The target is a bacterial nucleotidyltransferase.

Target sequence: MKDEIAYSITSLRSAHAALSEGIRLAMDELDHDGVIQRFEFTFELLWKTYKLYLDFQGIQADSPRASLKEAFRLGLIGEEALYLDMLEDRNLASHVYKREIAEAIYGRIVSFYKAAIGRALETLEDRFKGE

Starting minibinder sequence: MISKRYLQGPLWSLGIFLMRDMNIIDIIKMADVFLDFFDDDDDEVSEEELQEFLEKVWKVYDDFKNQ

Predicted complex (target, then binder):
């Protein structure tokens, strides 16, 4: 259990770094699509890492929404509404057919989500070390 | 030779779809395959290199399904 959590945190850090680099280098709509996809991947790792951490604490959470709400209750995230917005955008990203919707998601990733995930990762690392 | 910029949409969509079915340990393995392929400085890939990548993707998924 602890080894799996440590591996997932390491992988999450790498995914967040790849997302951050993609944002820094992005120039056109093809690059923006790449950023959105890296966000989806990073978010998938994030909530499943929360699920794994919650299991370690004896807490069952069987959905992305449940995992995020319990993570908020434990103080792992300080911005519950923002993370629920991420979940909505992750679901929306799977069905995006219009450029304007894709650019709106991209804008929220750049403005809010990348930094929020960075803070969440730091909190996870601090909490896991304290275990 | 194929540009990874044009491949990333279809390939990441496949990866994200497969990973939603997987547990965290297998997702980590899949992540390594994708990050190795796309974080390479070389933007172009041969048909052989693409096939090798796809074989790695399917092996991770098949191993997961056979657990």

Every structure and binding outcome described here is a computational prediction, not a measurement.

## Variant 1: positions 12, 16 and 33

The first edits to the binder are tryptophan 12 to phenylalanine, isoleucine 16 to threonine and valine 33 to glutamate: predicted binding holds about level with the starting design, which remains the template. Phe12, on the first helix, keeps the tryptophan's contacts with target Gln37 and Phe41 and adds target Arg38, so a smaller ring appears sufficient. Ile16 rests against target Gln37 and Glu40, which Thr16 only grazes. Neither residue at position 33 touches the target steadily.

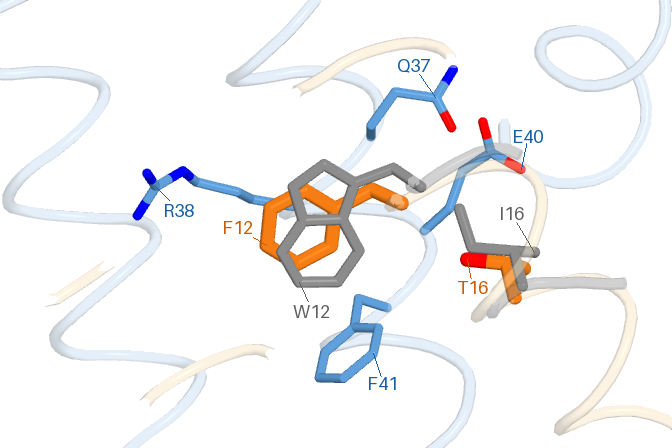
Tryptophan 12 to phenylalanine and isoleucine 16 to threonine, with old side chains in gray, new ones in orange, and target Gln37, Arg38, Glu40 and Phe41 in blue. Each close-up shows one of several predicted models, with close polar atoms joined by dashes; the discussion ignores those that don't recur across predictions.

## Variant 2: positions 12 and 16

Once tryptophan 12 to phenylalanine and isoleucine 16 to threonine are introduced by themselves, the modelled interaction persists much as before. Phe12 again reaches target Arg38, while Thr16 keeps target Glu40 but loses Gln37. The similar outcome suggests that the edit at position 33 matters little.

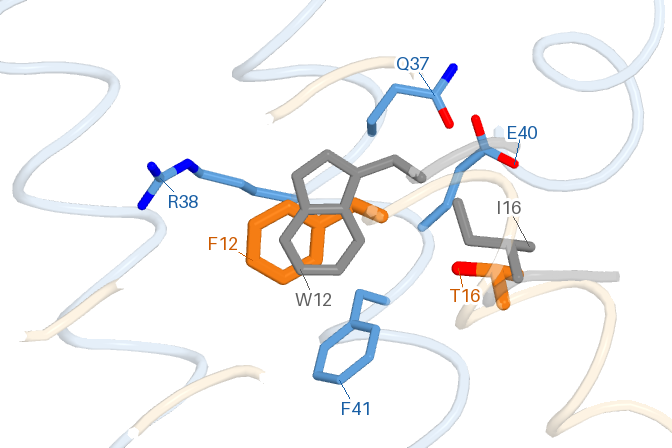
Tryptophan 12 to phenylalanine and isoleucine 16 to threonine, with target Gln37, Arg38, Glu40 and Phe41.

## Variant 3: position 28

Next to the template, the isoleucine 28 to leucine variant is predicted to bind about equally well. Ile28, on the binder's second helix, lies against target Tyr7, Ser8 and Ser11. Leucine gives up Ser11, but its similar size and hydrophobicity apparently suffice.

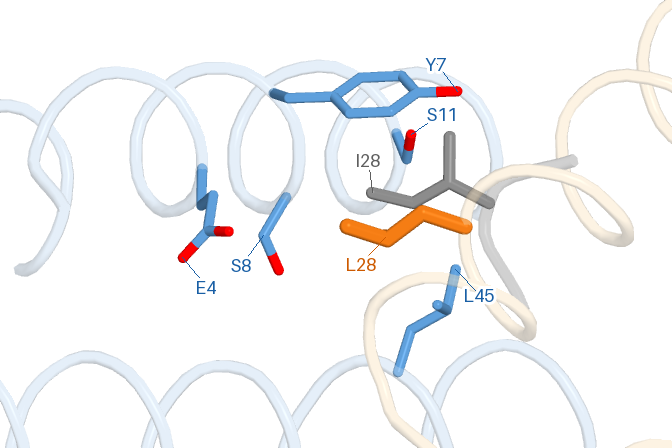
Isoleucine 28 to leucine, with target Tyr7, Ser8 and Ser11.

## Variant 4: positions 19, 20 and 28

Following methionine 19 to tyrosine, arginine 20 to threonine and isoleucine 28 to threonine, the binder is expected to bind more weakly. In the template, Met19 touches target Phe41, and its backbone hydrogen bonds to target Lys48. Arg20 forms a salt bridge with target Glu40 and a hydrogen bond with target Ser94. The variant cannot be placed reliably, so the lost charge, the bulkier residue at 19 and the smaller hydrophobic surface at 28 are all possible causes.

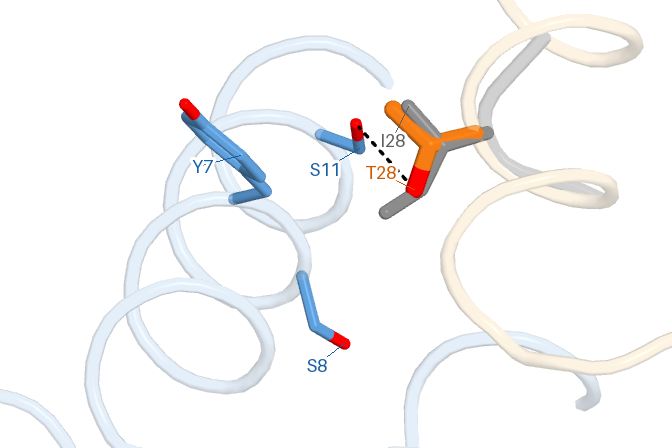
Isoleucine 28 to threonine, with target Tyr7, Ser8 and Ser11.

## Variant 5: positions 20, 28 and 35

Changing arginine 20 to lysine, isoleucine 28 to aspartate and leucine 35 to tyrosine hurts predicted binding. Lysine keeps the charge that pairs with target Glu40, but aspartate puts a charge where isoleucine meets target Tyr7, and tyrosine adds bulk where leucine meets target Phe41. The new contacts are uncertain, and no single edit can be blamed.

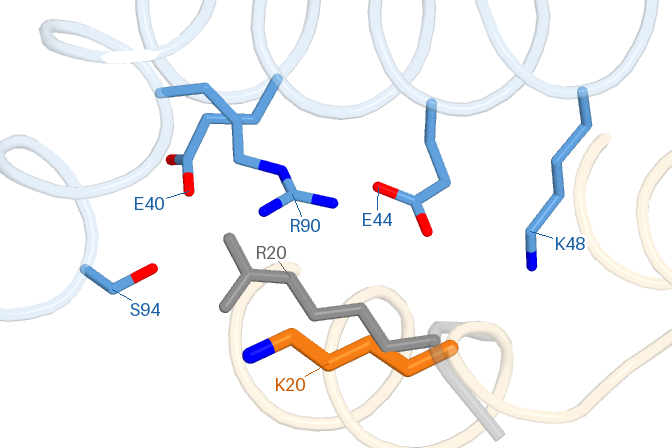
Arginine 20 to lysine, with target Glu40, Glu44, Arg90 and Ser94.

## Variant 6: positions 12, 19 and 20

The variant combining tryptophan 12 to glutamine, methionine 19 to leucine and arginine 20 to asparagine is predicted to lose affinity. It removes the ring beside target Gln37 and Phe41, reshapes another neighbor of Phe41, and drops the charge facing target Glu40. Any of these could matter, and no dependable bound structure emerges to separate them.

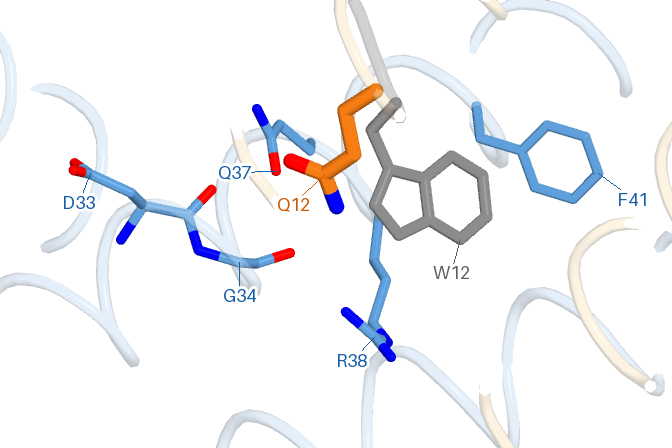
Tryptophan 12 to glutamine, overlaid on the template's pose, with target Gln37, Arg38 and Phe41.

## Variant 7: positions 8 and 13

Here the edits are glutamine 8 to histidine and serine 13 to asparagine: computed binding worsens. The template's Gln8 hydrogen bonds to the backbone of target Leu30, while Ser13 only brushes target Gln37. Histidine may be unable to reproduce that bond, though the variant's placement is too uncertain to confirm this.

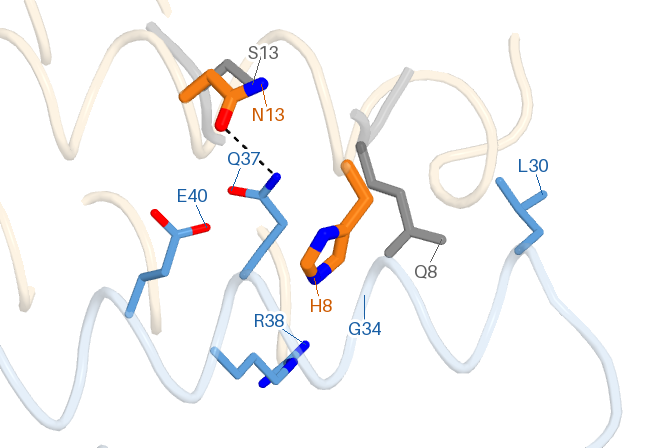
Glutamine 8 to histidine and serine 13 to asparagine, with target Leu30, Gly34 and Gln37.

## Variant 8: positions 12 and 28

Once tryptophan 12 to phenylalanine and isoleucine 28 to leucine are introduced, the predicted interaction stays about as strong. Phe12 keeps target Phe41 and trades Gln37 for Arg38, and Leu28 again loses target Ser11. Elsewhere, gains and losses may cancel: binder Ala31 picks up target Leu45, for example, as binder Ile27 lets it go.

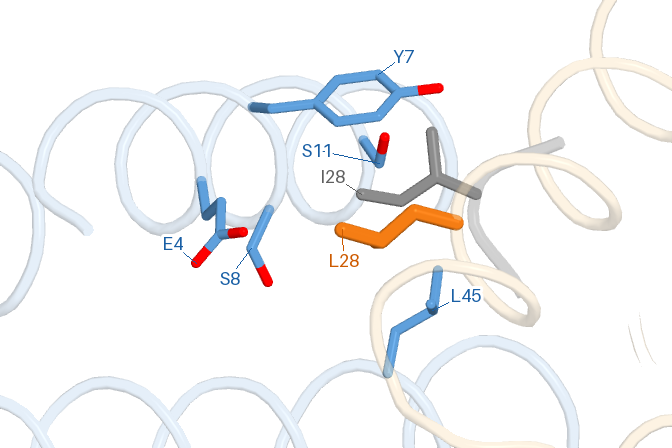
Isoleucine 28 to leucine, with target Tyr7, Ser8, Ser11 and Leu45.

## Variant 9: position 5

Next to the template, the arginine 5 to alanine variant is predicted to bind worse. Arg5 forms salt bridges with target Asp28 and Asp31 and leans on target Leu30. Alanine has neither the charge nor the reach, and the variant has no well-defined position on the target. Because this edit stands alone, it suggests that Arg5 helps anchor the binder at this acidic patch.

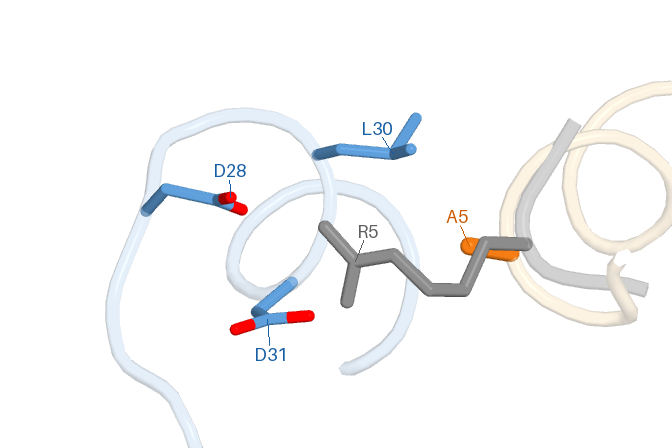
Arginine 5 to alanine, with target Asp28, Leu30 and Asp31.

## Variant 10: position 25

Following isoleucine 25 to threonine, the binder is expected to bind about as strongly as before. Ile25 sits against target Glu4, and Thr25 hydrogen bonds to it instead. A polar contact seems an even exchange beside this charged residue.

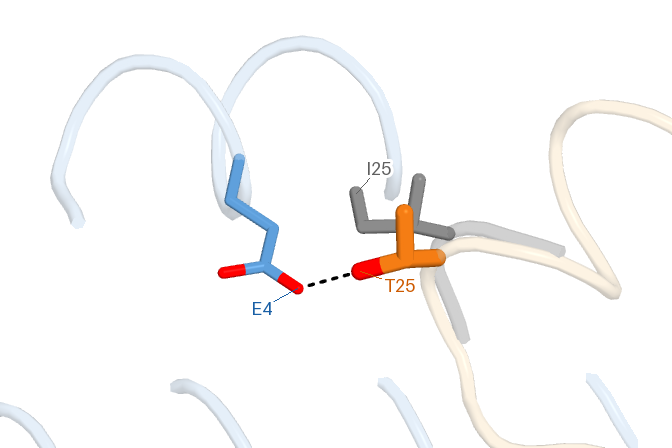
Isoleucine 25 to threonine, with target Glu4.

## Variant 11: positions 6, 19 and 20

Changing tyrosine 6 to tryptophan, methionine 19 to glutamate and arginine 20 to phenylalanine hurts predicted binding severely. The original residues contact target Leu30, Phe41 and Glu40, respectively, and their replacements cannot be located with confidence. Removing a positive charge and adding a negative one near target Glu40 and Glu44 could be costly, though the larger ring at 6 may also contribute.

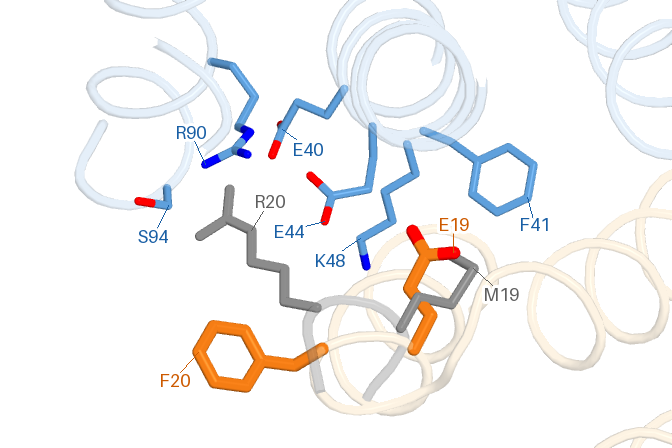
Arginine 20 to phenylalanine and methionine 19 to glutamate, with target Glu40, Phe41, Glu44 and Lys48.

## Variant 12: positions 8, 20 and 25

The variant with glutamine 8 to tyrosine, arginine 20 to histidine and isoleucine 25 to alanine is predicted to lose a great deal of affinity. The edits replace the partners of target Leu30, Glu40 and Glu4. Histidine, shorter and mostly neutral, is probably a poor substitute in a salt bridge, but without a trustworthy complex the cause stays open.

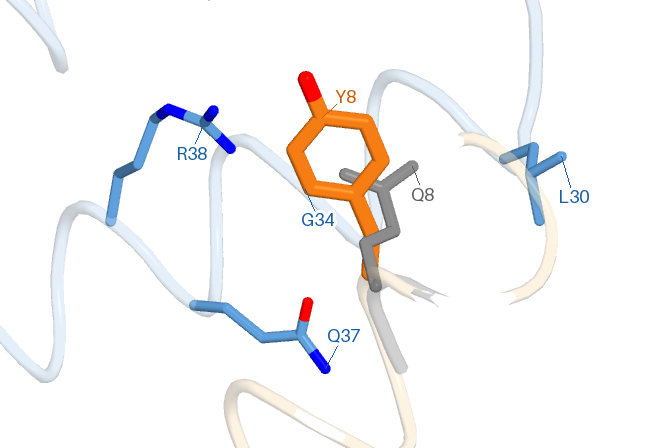
Glutamine 8 to tyrosine, overlaid on the template's pose, with target Leu30, Gly34, Gln37 and Arg38.

## Variant 13: positions 12 and 43

The edits in this case are tryptophan 12 to phenylalanine and aspartate 43 to glutamate: modelled binding roughly holds. Phe12 covers target Gln37 and Phe41 as tryptophan does. Binder position 43 lies in a loop and has no lasting target contact with either side chain.

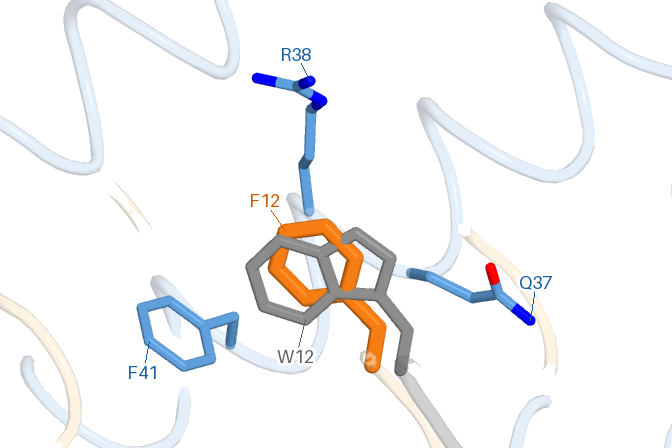
Tryptophan 12 to phenylalanine, with target Gln37, Arg38 and Phe41.

## Variant 14: positions 13, 38 and 39

Once serine 13 to aspartate, phenylalanine 38 to arginine and aspartate 39 to asparagine are introduced, the predicted interaction weakens. In the template, target Arg38 forms a salt bridge with binder Asp39 and lightly touches binder Phe38. The edits remove its acidic partner and put a like charge nearby, which may repel it. The bound arrangement is unresolved, however, and the new aspartate at 13 could share the blame.

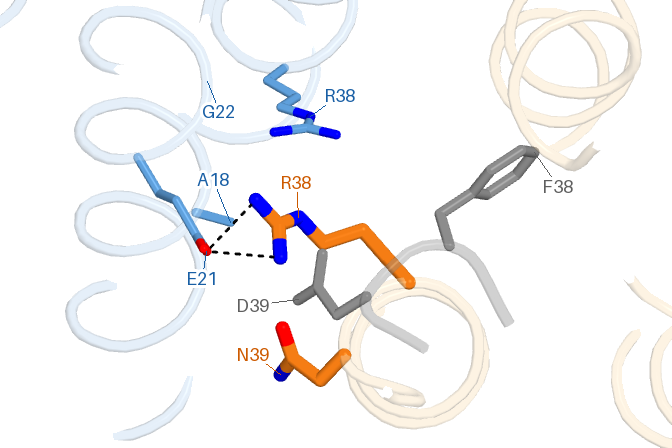
Phenylalanine 38 to arginine and aspartate 39 to asparagine, with target Ala18, Glu21 and Arg38.

## Variant 15: positions 12, 23 and 27

Next to the template, the variant with tryptophan 12 to phenylalanine, asparagine 23 to aspartate and isoleucine 27 to serine is predicted to bind far better. It replaces the starting design as the template.

Ile27 presses against target Leu45 and Lys48, whereas Ser27 hydrogen bonds to that lysine. In the binder's loop, Asn23 has no steady partner, but Asp23 brings a negative charge just within reach of the same lysine. Phe12 meets target Gln37, Arg38 and Phe41, and binder Ile16, Met19 and Ile24 gain contact with target Phe41, Glu44 and Leu45, respectively. Since earlier variants with Phe12 are neutral, a more polar setting for target Lys48 is a plausible source of the gain, although neither Asp23 nor Ser27 is tested alone.

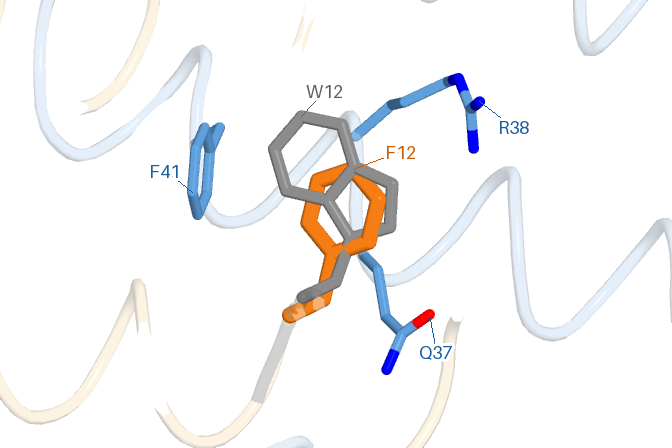
Tryptophan 12 to phenylalanine, with target Gln37, Arg38 and Phe41.

## Variant 16: positions 15 and 16

Following glycine 15 to alanine and isoleucine 16 to threonine, the binder is expected to bind more strongly, and both edits enter the template. Gly15 scarcely reaches target Phe41, while alanine's methyl group settles against the ring and may also steady the helix. Thr16 only skims target Glu40 and Phe41, where Ile16 makes fuller contact.

Binder Arg20 now forms salt bridges with target Glu40 and Glu44 but loses its hydrogen bond to Ser94. The backbone hydrogen bonds from binder Gly9 and Met22 to target Gln37 and Lys48 also disappear. Earlier variants with Thr16 are neutral, which points toward Ala15, though the two edits may act together on this template.

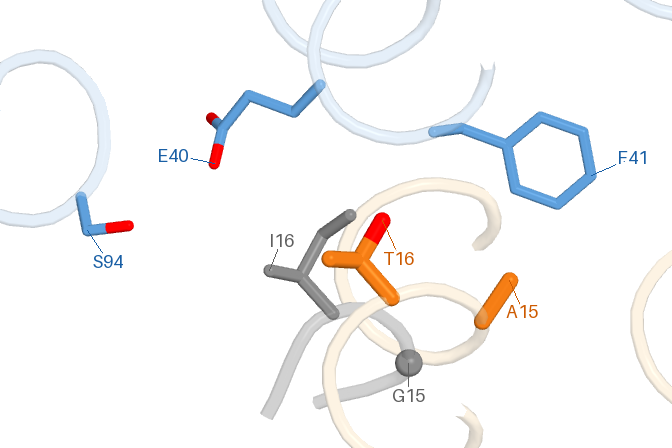
Isoleucine 16 to threonine and glycine 15 to alanine, with target Glu40, Phe41 and Ser94.

## Variant 17: position 9

The glycine 9 to valine edit helps predicted binding and is carried forward. Gly9 makes only glancing contact with target Gln37, whereas valine fits against both Asp33 and Gln37 of the target. The added side chain probably fills space that glycine leaves empty.

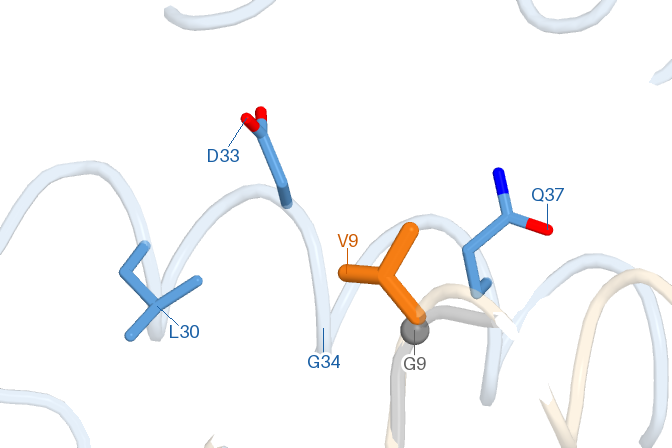
Glycine 9 to valine, with target Leu30, Asp33, Gly34 and Gln37.

## What the predictions favor

The best design overall is variant 17, which has a confidently modelled interface and is predicted to bind far better than the start. It carries Val9, Phe12, Ala15, Thr16, Asp23 and Ser27.

Final sequence: MISKRYLQVPLFSLATFLMRDMDIIDSIKMADVFLDFFDDDDDEVSEEELQEFLEKVWKVYDDFKNQ

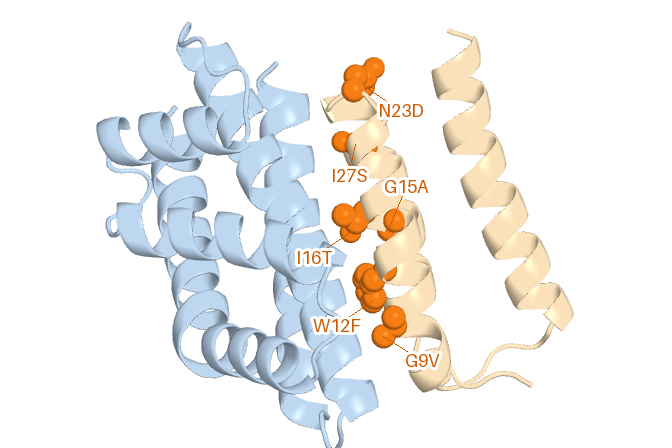
The final complex, with the target in pale blue, the binder in pale orange and the side chains that differ from the start as orange spheres.

The predictions favor hydrophobic cover for target Phe41, supplied by binder Phe12, Ala15, Met19, Ala31 and Leu35. Either phenylalanine or tryptophan serves at 12. Small nonpolar side chains appear preferable to glycine on this face of the first helix, with direct evidence at 9 and indirect evidence at 15. On the second helix, isoleucine or leucine at 28 suits target Tyr7 and Ser8, and position 25 accepts isoleucine or threonine.

Around that core, they favor partners for the target's charges: Arg5 for target Asp28 and Asp31, Arg20 for target Glu40 and Glu44, and a small hydrogen-bonding residue at 27, together with an acid at 23, for target Lys48.

The clearest thing to avoid is trimming away Arg5. Predicted binding also falls in every variant that replaces binder Gln8, Ser13, Met19 or Arg20, makes position 28 polar, or shifts positions 38 and 39 toward positive charge beside target Arg38. Those edits always come in combination, so each is a reason for caution and none is an isolated cause.